Engineer: This site on a cyclic nucleotide-binding domain-containing protein from Bacteroidota mixes hydrophobic side chains with charged and polar groups, spread over strands and loops. How does a minibinder cover the greasy parts while satisfying their polar neighbours?

The target sequence is: MNKNLLKENILKNVEISNADMNKICDHFEPYTVQKGEFLLTQGSICKFEGFVLEGCFRVFTLDKKGNENTLYFAAKDWWLMDLDSFMNQTPSDLNMQALENSKVLMIDKSNKQFLYEQLPVVEKLFRIMSQKSIAAWQRRVVRNHSLTAKERYQYFIDTYSEIASKLTDRQISSYLGITHEFLSKIKKKKE

The 64-residue starting binder is: DRLEELRQELIANGVSPRNAALQVRVVVRGMARLGGSPEEAERRAVRQLERDVAEAARYRRRAQ

Co-folded model of the target and the binder:
Amino acid sequence: MNKNLLKENILKNVEISNADMNKICDHFEPYTVQKGEFLLTQGSICKFEGFVLEGCFRVFTLDKKGNENTLYFAAKDWWLMDLDSFMNQTPSDLNMQALENSKVLMIDKSNKQFLYEQLPVVEKLFRIMSQKSIAAWQRRVVRNHSLTAKERYQYFIDTYSEIASKLTDRQISSYLGITHEFLSKIKKKKE
Amino acid sequence: DRLEELRQELIANGVSPRNAALQVRVVVRGMARLGGSPEEAERRAVRQLERDVAEAARYRRRAQ
């Protein structure tokens, strides 16, 4: 399985020698996931941090009433994990289901710890990636407070057009936190 | 039935009864939403849960 996309993603965050890059990438194991399969189910422990080479995943929770609440989607060039469950090795509140046939590179906790001990650049890499992730989540929270549902829909379509093209309206409305019916009204008024 | 056996196997491998029930419910619902016949959806759910049991068993052994 080709790891060039992972290498490119890492280079967006840090300067790194070829030797160190290869050592990092060698600790990521490839997995093929069929459409509809789950990498993580609610109640199980997240034992990996993943990087998506191909395909698309929906990350969501199932509330007590049985309603799905979508947190985000992960596609090509995205990282995929439940950080709380992974760090604490406690049951996850999240589900990660493949929306199409997918390929993921995965590292478990012990191998990640080994990299931290052997390669000082790994601490910088994950610090920078974590800071970028926190900033992105903060910006999403701000949009949820400051934008209308129509504006958030347009932002999603414009910013994540490749992911959006793979989704049903029900999945998009779940992500936006609105009903499917309200999304239909938003789409009709666009013109 | 096979789904109940798999729920019990999750429990036997250290998953709480509550979380085992949640895993089965989520997987069954998720596979049904993919379309196809009810029989196809059940087969997909069984395969997924068999993988989940194997994962729980492997993790339990490494944690010891």

Analyst: It starts with its second and third helices against the site. Every structure and effect here comes from comparing computed models, not from measurement. Each variant is judged against the parent sequence, the best design so far. Residues are the binder's unless I call them the target's.

Engineer: What about Gln23Asn, Leu34Val and Tyr59His together? Gln23 touches target Thr41 and Ser44, Leu34 meets target Lys35 and Gly36, and Tyr59 reaches target Ile45, Lys47 and Gln89.

Analyst: The combination is predicted to be harmless but no better, so the parent sequence stays. Asn23 keeps a hydrogen bond to target Thr41, Val34 stays against target Gly36, and His59 bonds to target Lys47. The smaller residues seem to cover similar ground.

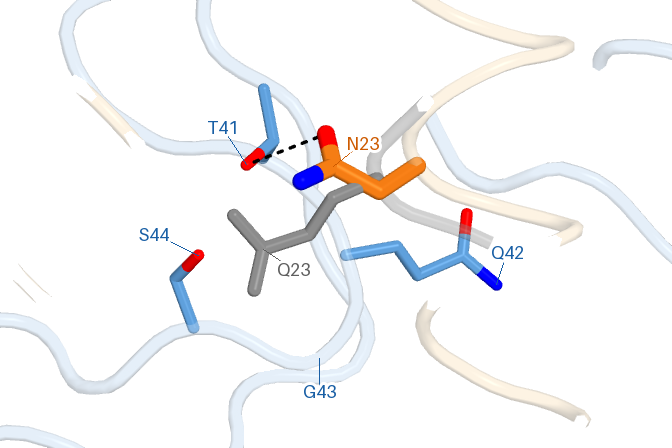
Gln23Asn beside target Thr41 and Ser44, with the old side chain gray, the new one orange and target residues blue. The close-ups each come from a single predicted structure, whose polar contacts are dashed; only those that persist from model to model count as bonds in the text.

Engineer: And Glu55Asp? Glu55 lies against target Lys47 and hydrogen-bonds to it through its own backbone.

Analyst: That should be harmless. Asp55 has no lasting target contact, suggesting those interactions contribute little.

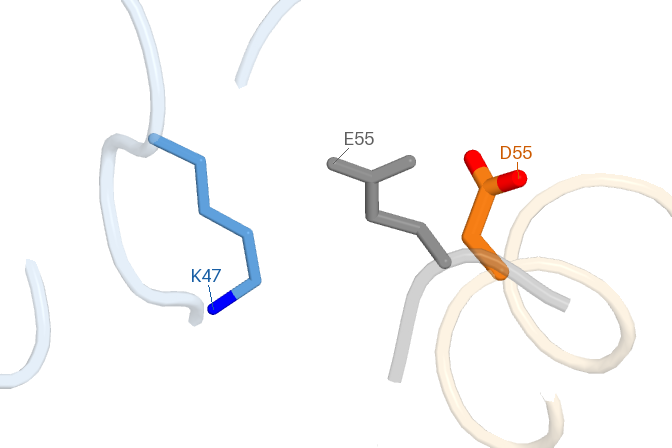
Glu55Asp shown with target Lys47.

Engineer: Asn19 rests on target Gly43. What does Asn19Tyr do?

Analyst: The predicted effect is neutral. Tyrosine also reaches target Pro91 and bonds to target Asp93, but Gln23 loses its bond to target Thr41, perhaps cancelling the gain.

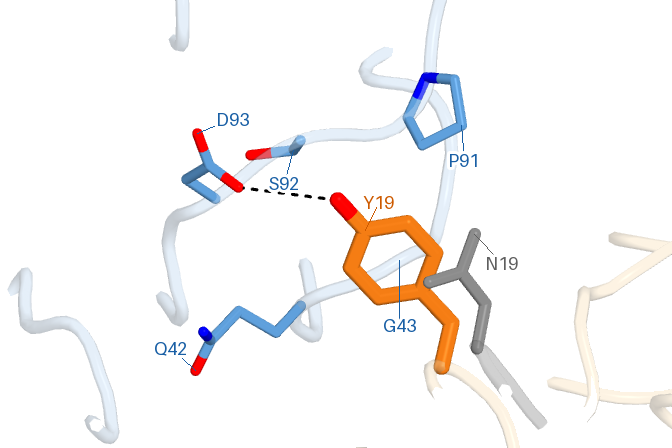
Asn19Tyr shown with target Gly43, Pro91 and Asp93.

Engineer: How about Arg51Lys, where arginine leans on target Glu37 and forms a salt bridge?

Analyst: It is predicted to be harmless. Lysine keeps the bridge, which may be enough here, although some contacts elsewhere lapse.

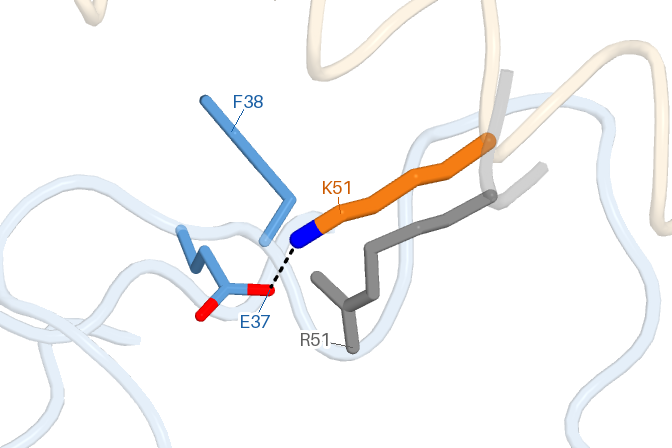
Arg51Lys shown with target Glu37 and Phe38.

Engineer: Take Met31Glu, Asp52Leu and Arg62Gln. Met31 covers target Gly36, Asp52 grazes target Thr41, and Arg62 has no consistent partner.

Analyst: This variant is predicted to be harmful, and the binder has no reliable placement. Burying a charge at position 31 could be costly, but no mutation is isolated.

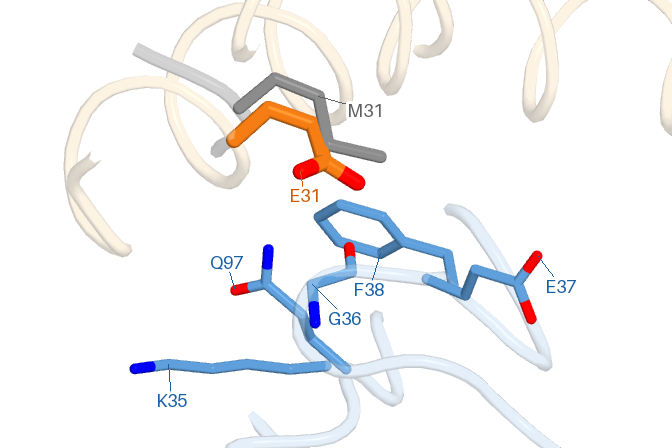
Met31Glu shown with target Gly36, Glu37 and Phe38.

Engineer: What if Leu34Ala trims the side chain lying on target Lys35 and Gly36?

Analyst: The prediction is a harmless change. Alanine hardly reaches them, so leucine's bulk appears dispensable.

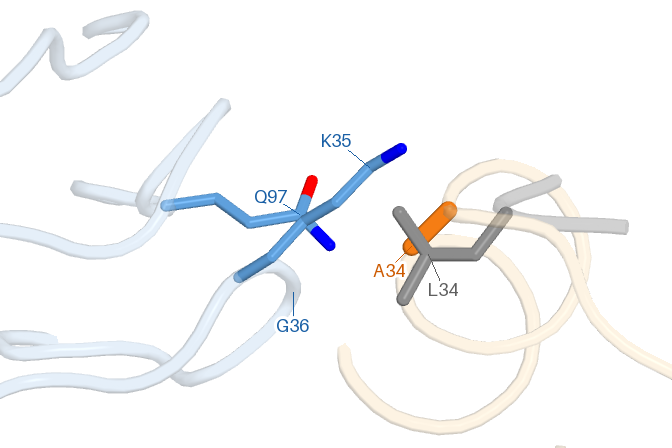
Leu34Ala shown with target Lys35, Gly36 and Gln97.

Engineer: And Val27Trp, Met31Ser and Gln48Leu? Met31 meets target Gly36, while Val27 and Gln48 press against target Phe38, with Gln48 also hydrogen-bonding to its backbone.

Analyst: Together they are expected to be harmful, leaving the binding arrangement uncertain. Tryptophan may be too large, serine offers less packing surface, and leucine's side chain cannot hydrogen-bond. Any of these could contribute.

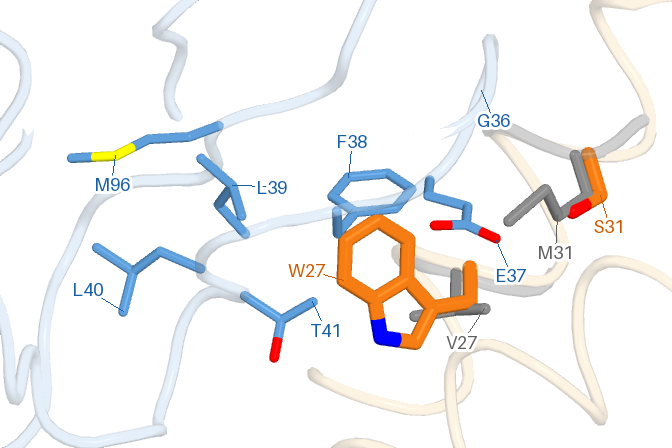
Val27Trp and Met31Ser, overlaid on the parent sequence's pose, with target Gly36, Phe38 and Thr41.

Engineer: What does Leu34Val do alone, at that contact with target Lys35 and Gly36?

Analyst: It comes out as harmless in the predictions. Valine touches both, again suggesting a tolerant position.

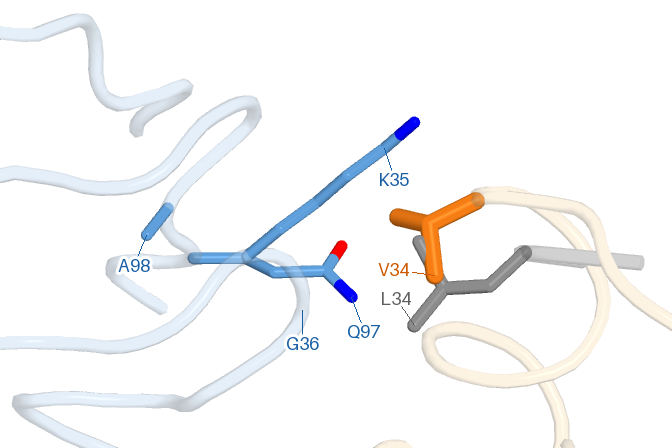
Leu34Val shown with target Lys35 and Gly36.

Engineer: Consider Gly30Ile, Gln48Leu and Tyr59Leu. Gly30's backbone bonds to target Gln97, Gln48 holds target Phe38, and Tyr59 lies across target Ile45 and Lys47.

Analyst: A harmful effect is predicted, with no dependable docking geometry. Glycine may allow a close approach that isoleucine blocks, though losing the Gln48 amide is also a plausible cause.

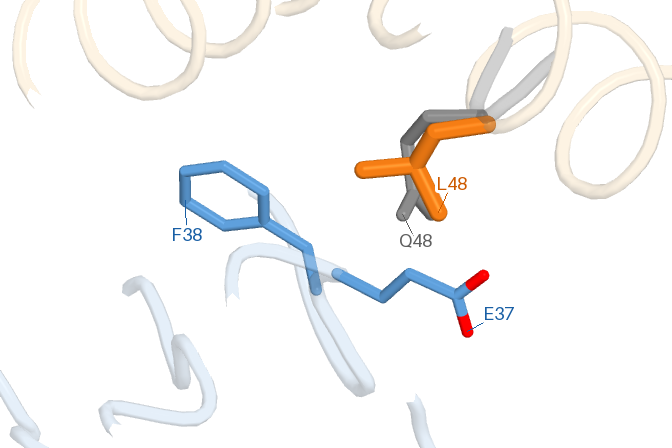
Gln48Leu, overlaid on the parent sequence's pose, with target Glu37 and Phe38.

Engineer: What about Arg33Asp with Tyr59Arg? Arg33 pairs with target Glu68 but sits near the positive target Arg58. Tyr59 has its packing and a bond to target Gln89.

Analyst: The pair is predicted to be harmless. Asp33 faces a like charge in target Glu68, and Arg59 only brushes target Ser44 and Ile45. Neither original side chain seems essential.

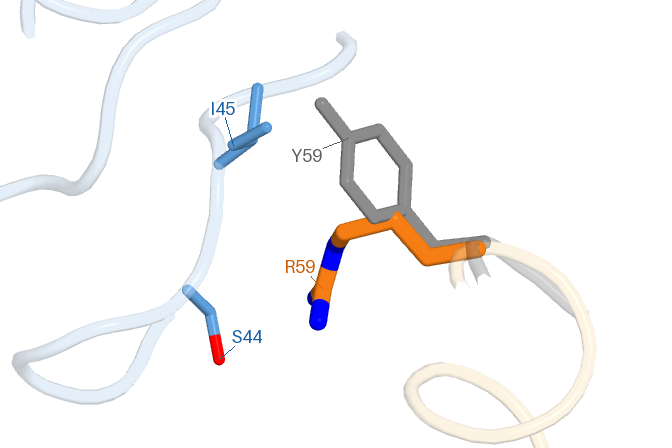
Tyr59Arg, with the old binder overlaid on the new pose, beside target Ser44 and Ile45.

Engineer: And Arg29Ala, Arg33Asn and Gln48Ile? Both arginines pair with target Glu68. Arg29 also bonds to the target's backbone at Gly66, as Gln48 does at target Phe38.

Analyst: Those are predicted to be harmful, and the binder's position becomes unclear. Removing the salt bridges and backbone bonds together may cost too much, but their shares cannot be separated.

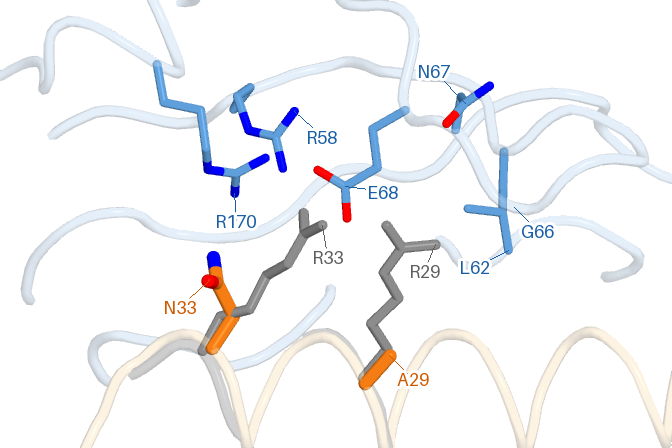
Arg33Asn and Arg29Ala, overlaid on the parent sequence's pose, with target Arg58, Gly66 and Glu68.

Engineer: How do Gln23Asn, Gln48Phe and Glu55Pro fare? The original residues contact target Thr41, Phe38 and Lys47, respectively.

Analyst: The set is expected to be harmful, and no trustworthy complex emerges. Proline could disrupt the third helix. Every variant replacing Gln48 has also fared worse, which implicates it, though always alongside other mutations.

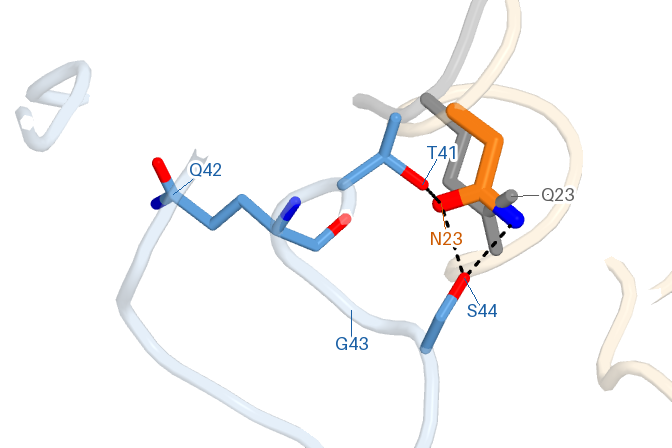
Gln23Asn shown with target Thr41, Gln42, Gly43 and Ser44.

Engineer: What of Arg33Gln with Tyr59His? Arg33 sits by target Arg58 and Glu68, and Tyr59 by target Ile45, Lys47 and Gln89.

Analyst: This variant is predicted to be helpful and becomes the parent sequence. Gln33 hydrogen-bonds to both target Arg58 and Glu68, and His59 to target Lys47. Gln23 shifts from target Thr41 to the backbone of target Gln42, while Val26 leaves target Phe38. A neutral amide may suit the mixed charges around position 33, but neither mutation can take sole credit.

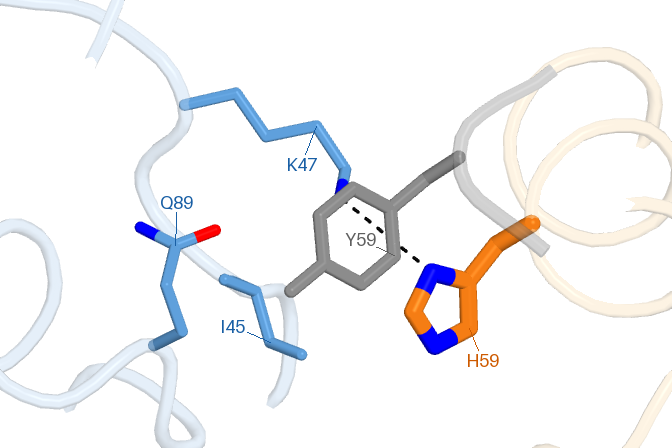
Tyr59His shown with target Ile45, Lys47 and Gln89.

Engineer: Asp52 only skims target Thr41. What happens with Asp52Asn?

Analyst: It is predicted to be very helpful and is carried forward. Asn52 hydrogen-bonds to target Thr41, Gln23 regains its hold on that threonine, and His59 settles against target Ile45, although Gln33 loses its bond to target Glu68. Asparagine has nearly the same shape as aspartate, but can donate a hydrogen bond and is probably cheaper to withdraw from water.

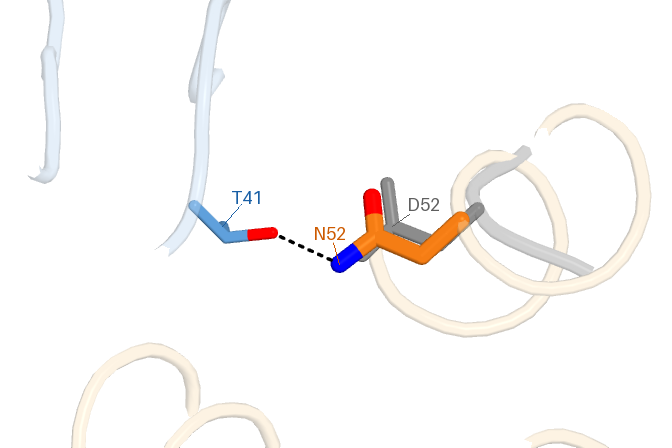
Asp52Asn shown with target Thr41.

Engineer: And Arg25Lys, Gln33Asp and Leu34Ala? Arg25 lies on target Leu62, Gln33 now scarcely reaches target Arg58 and Glu68, and Leu34 meets target Lys35 and Gly36.

Analyst: The predicted effect is helpful, and all three enter the parent sequence. Lys25 stays on target Leu62, Asp33 sits near the likewise negative target Glu68, and Ala34 makes little contact. Some packing elsewhere disappears too, so the contacts do not explain the gain.

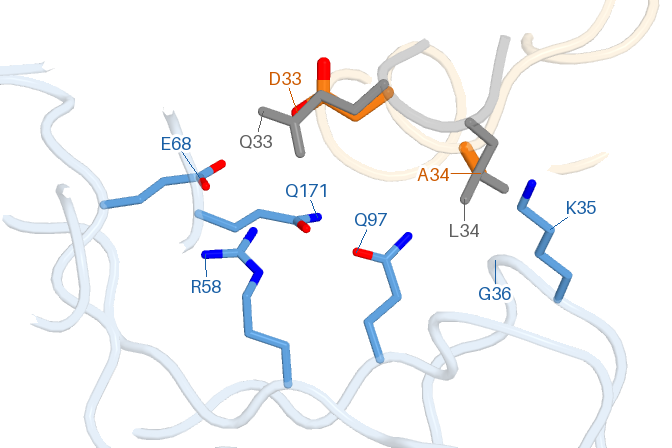
Leu34Ala and Gln33Asp shown with target Lys35, Gly36, Arg58 and Glu68.

Engineer: What about Arg18His with Arg51Gln? Arg18 grazes target Lys64, and Arg51 pairs with target Glu37.

Analyst: They are predicted to be harmless, without a gain, and are not kept. His18 remains marginal and Gln51 gives up the salt bridge, so that charge pair appears optional.

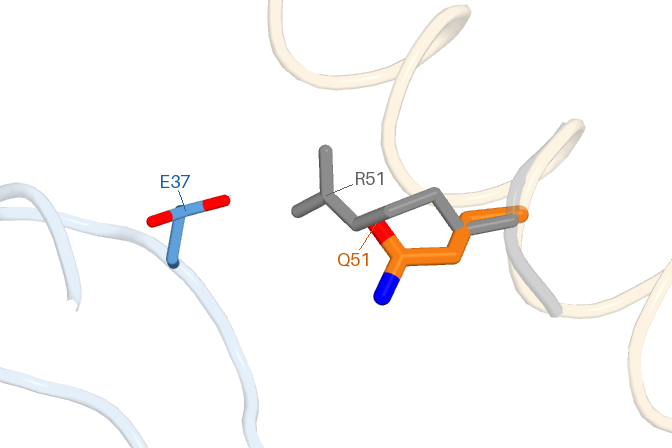
Arg51Gln shown with target Glu37.

Engineer: And Gln23Ile? Gln23 now rests on target Thr41 and hydrogen-bonds to target Ser44 and the backbone of target Gln42.

Analyst: That mutation is predicted to be harmful. Isoleucine fits against target Thr41 and Gly43, and Val26 gains contact with target Leu62, but the amide's hydrogen bonds are gone. Packing apparently cannot replace them on this polar loop.

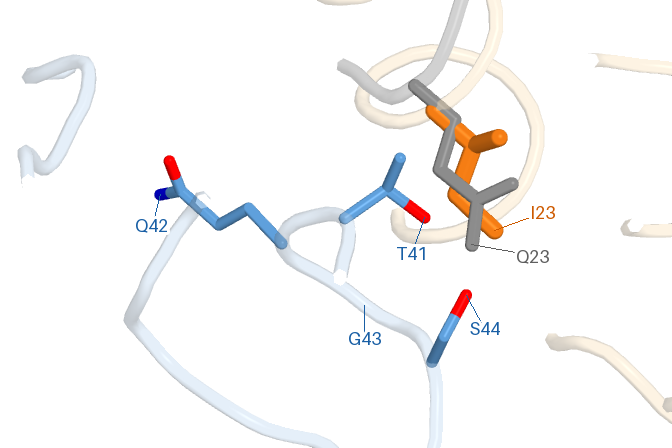
Gln23Ile shown with target Thr41, Gln42, Gly43 and Ser44.

Engineer: Which design is best overall?

Analyst: The one carrying Arg25Lys, Arg33Asp, Leu34Ala, Asp52Asn and Tyr59His. It is predicted to be far better than the start, with a confidently modelled interface.

Its sequence is: DRLEELRQELIANGVSPRNAALQVKVVVRGMADAGGSPEEAERRAVRQLERNVAEAARHRRRAQ

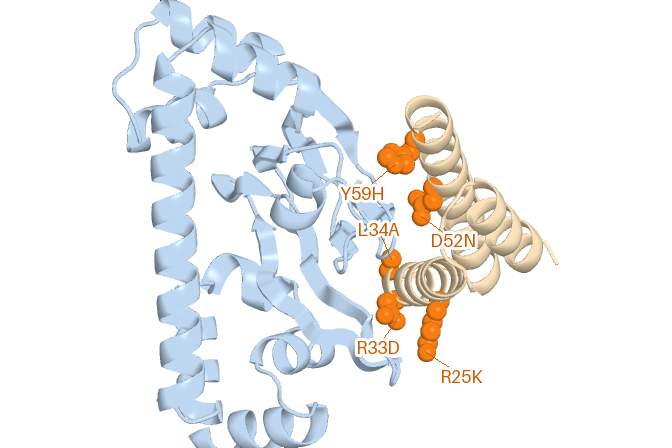
The final complex, with the target pale blue, the binder pale orange and side chains that differ from the start as orange spheres.

Engineer: So what does this target want from a binder?

Analyst: The predictions favor neutral hydrogen-bonding side chains facing the target loop from Thr41 to Ser44. Asn52 and an amide at position 23 have the clearest support, from single mutations. They also favor keeping Gln48 and Val27 against target Phe38, Met31 on target Gly36, the small Gly30 by target Gln97, and Arg29 paired with target Glu68, though that evidence comes only from combined mutations.

Positions 19, 33, 34, 51 and 59 appear more tolerant, and position 55 accepts aspartate. His59 by target Lys47 and Lys25 on target Leu62 each belong to a helpful combination. The predictions argue against isoleucine at 23 and a return to aspartate at 52 and, less certainly, against hydrophobic replacements for Gln48, added bulk at 27 or 30, charge at 31, and proline within the third helix.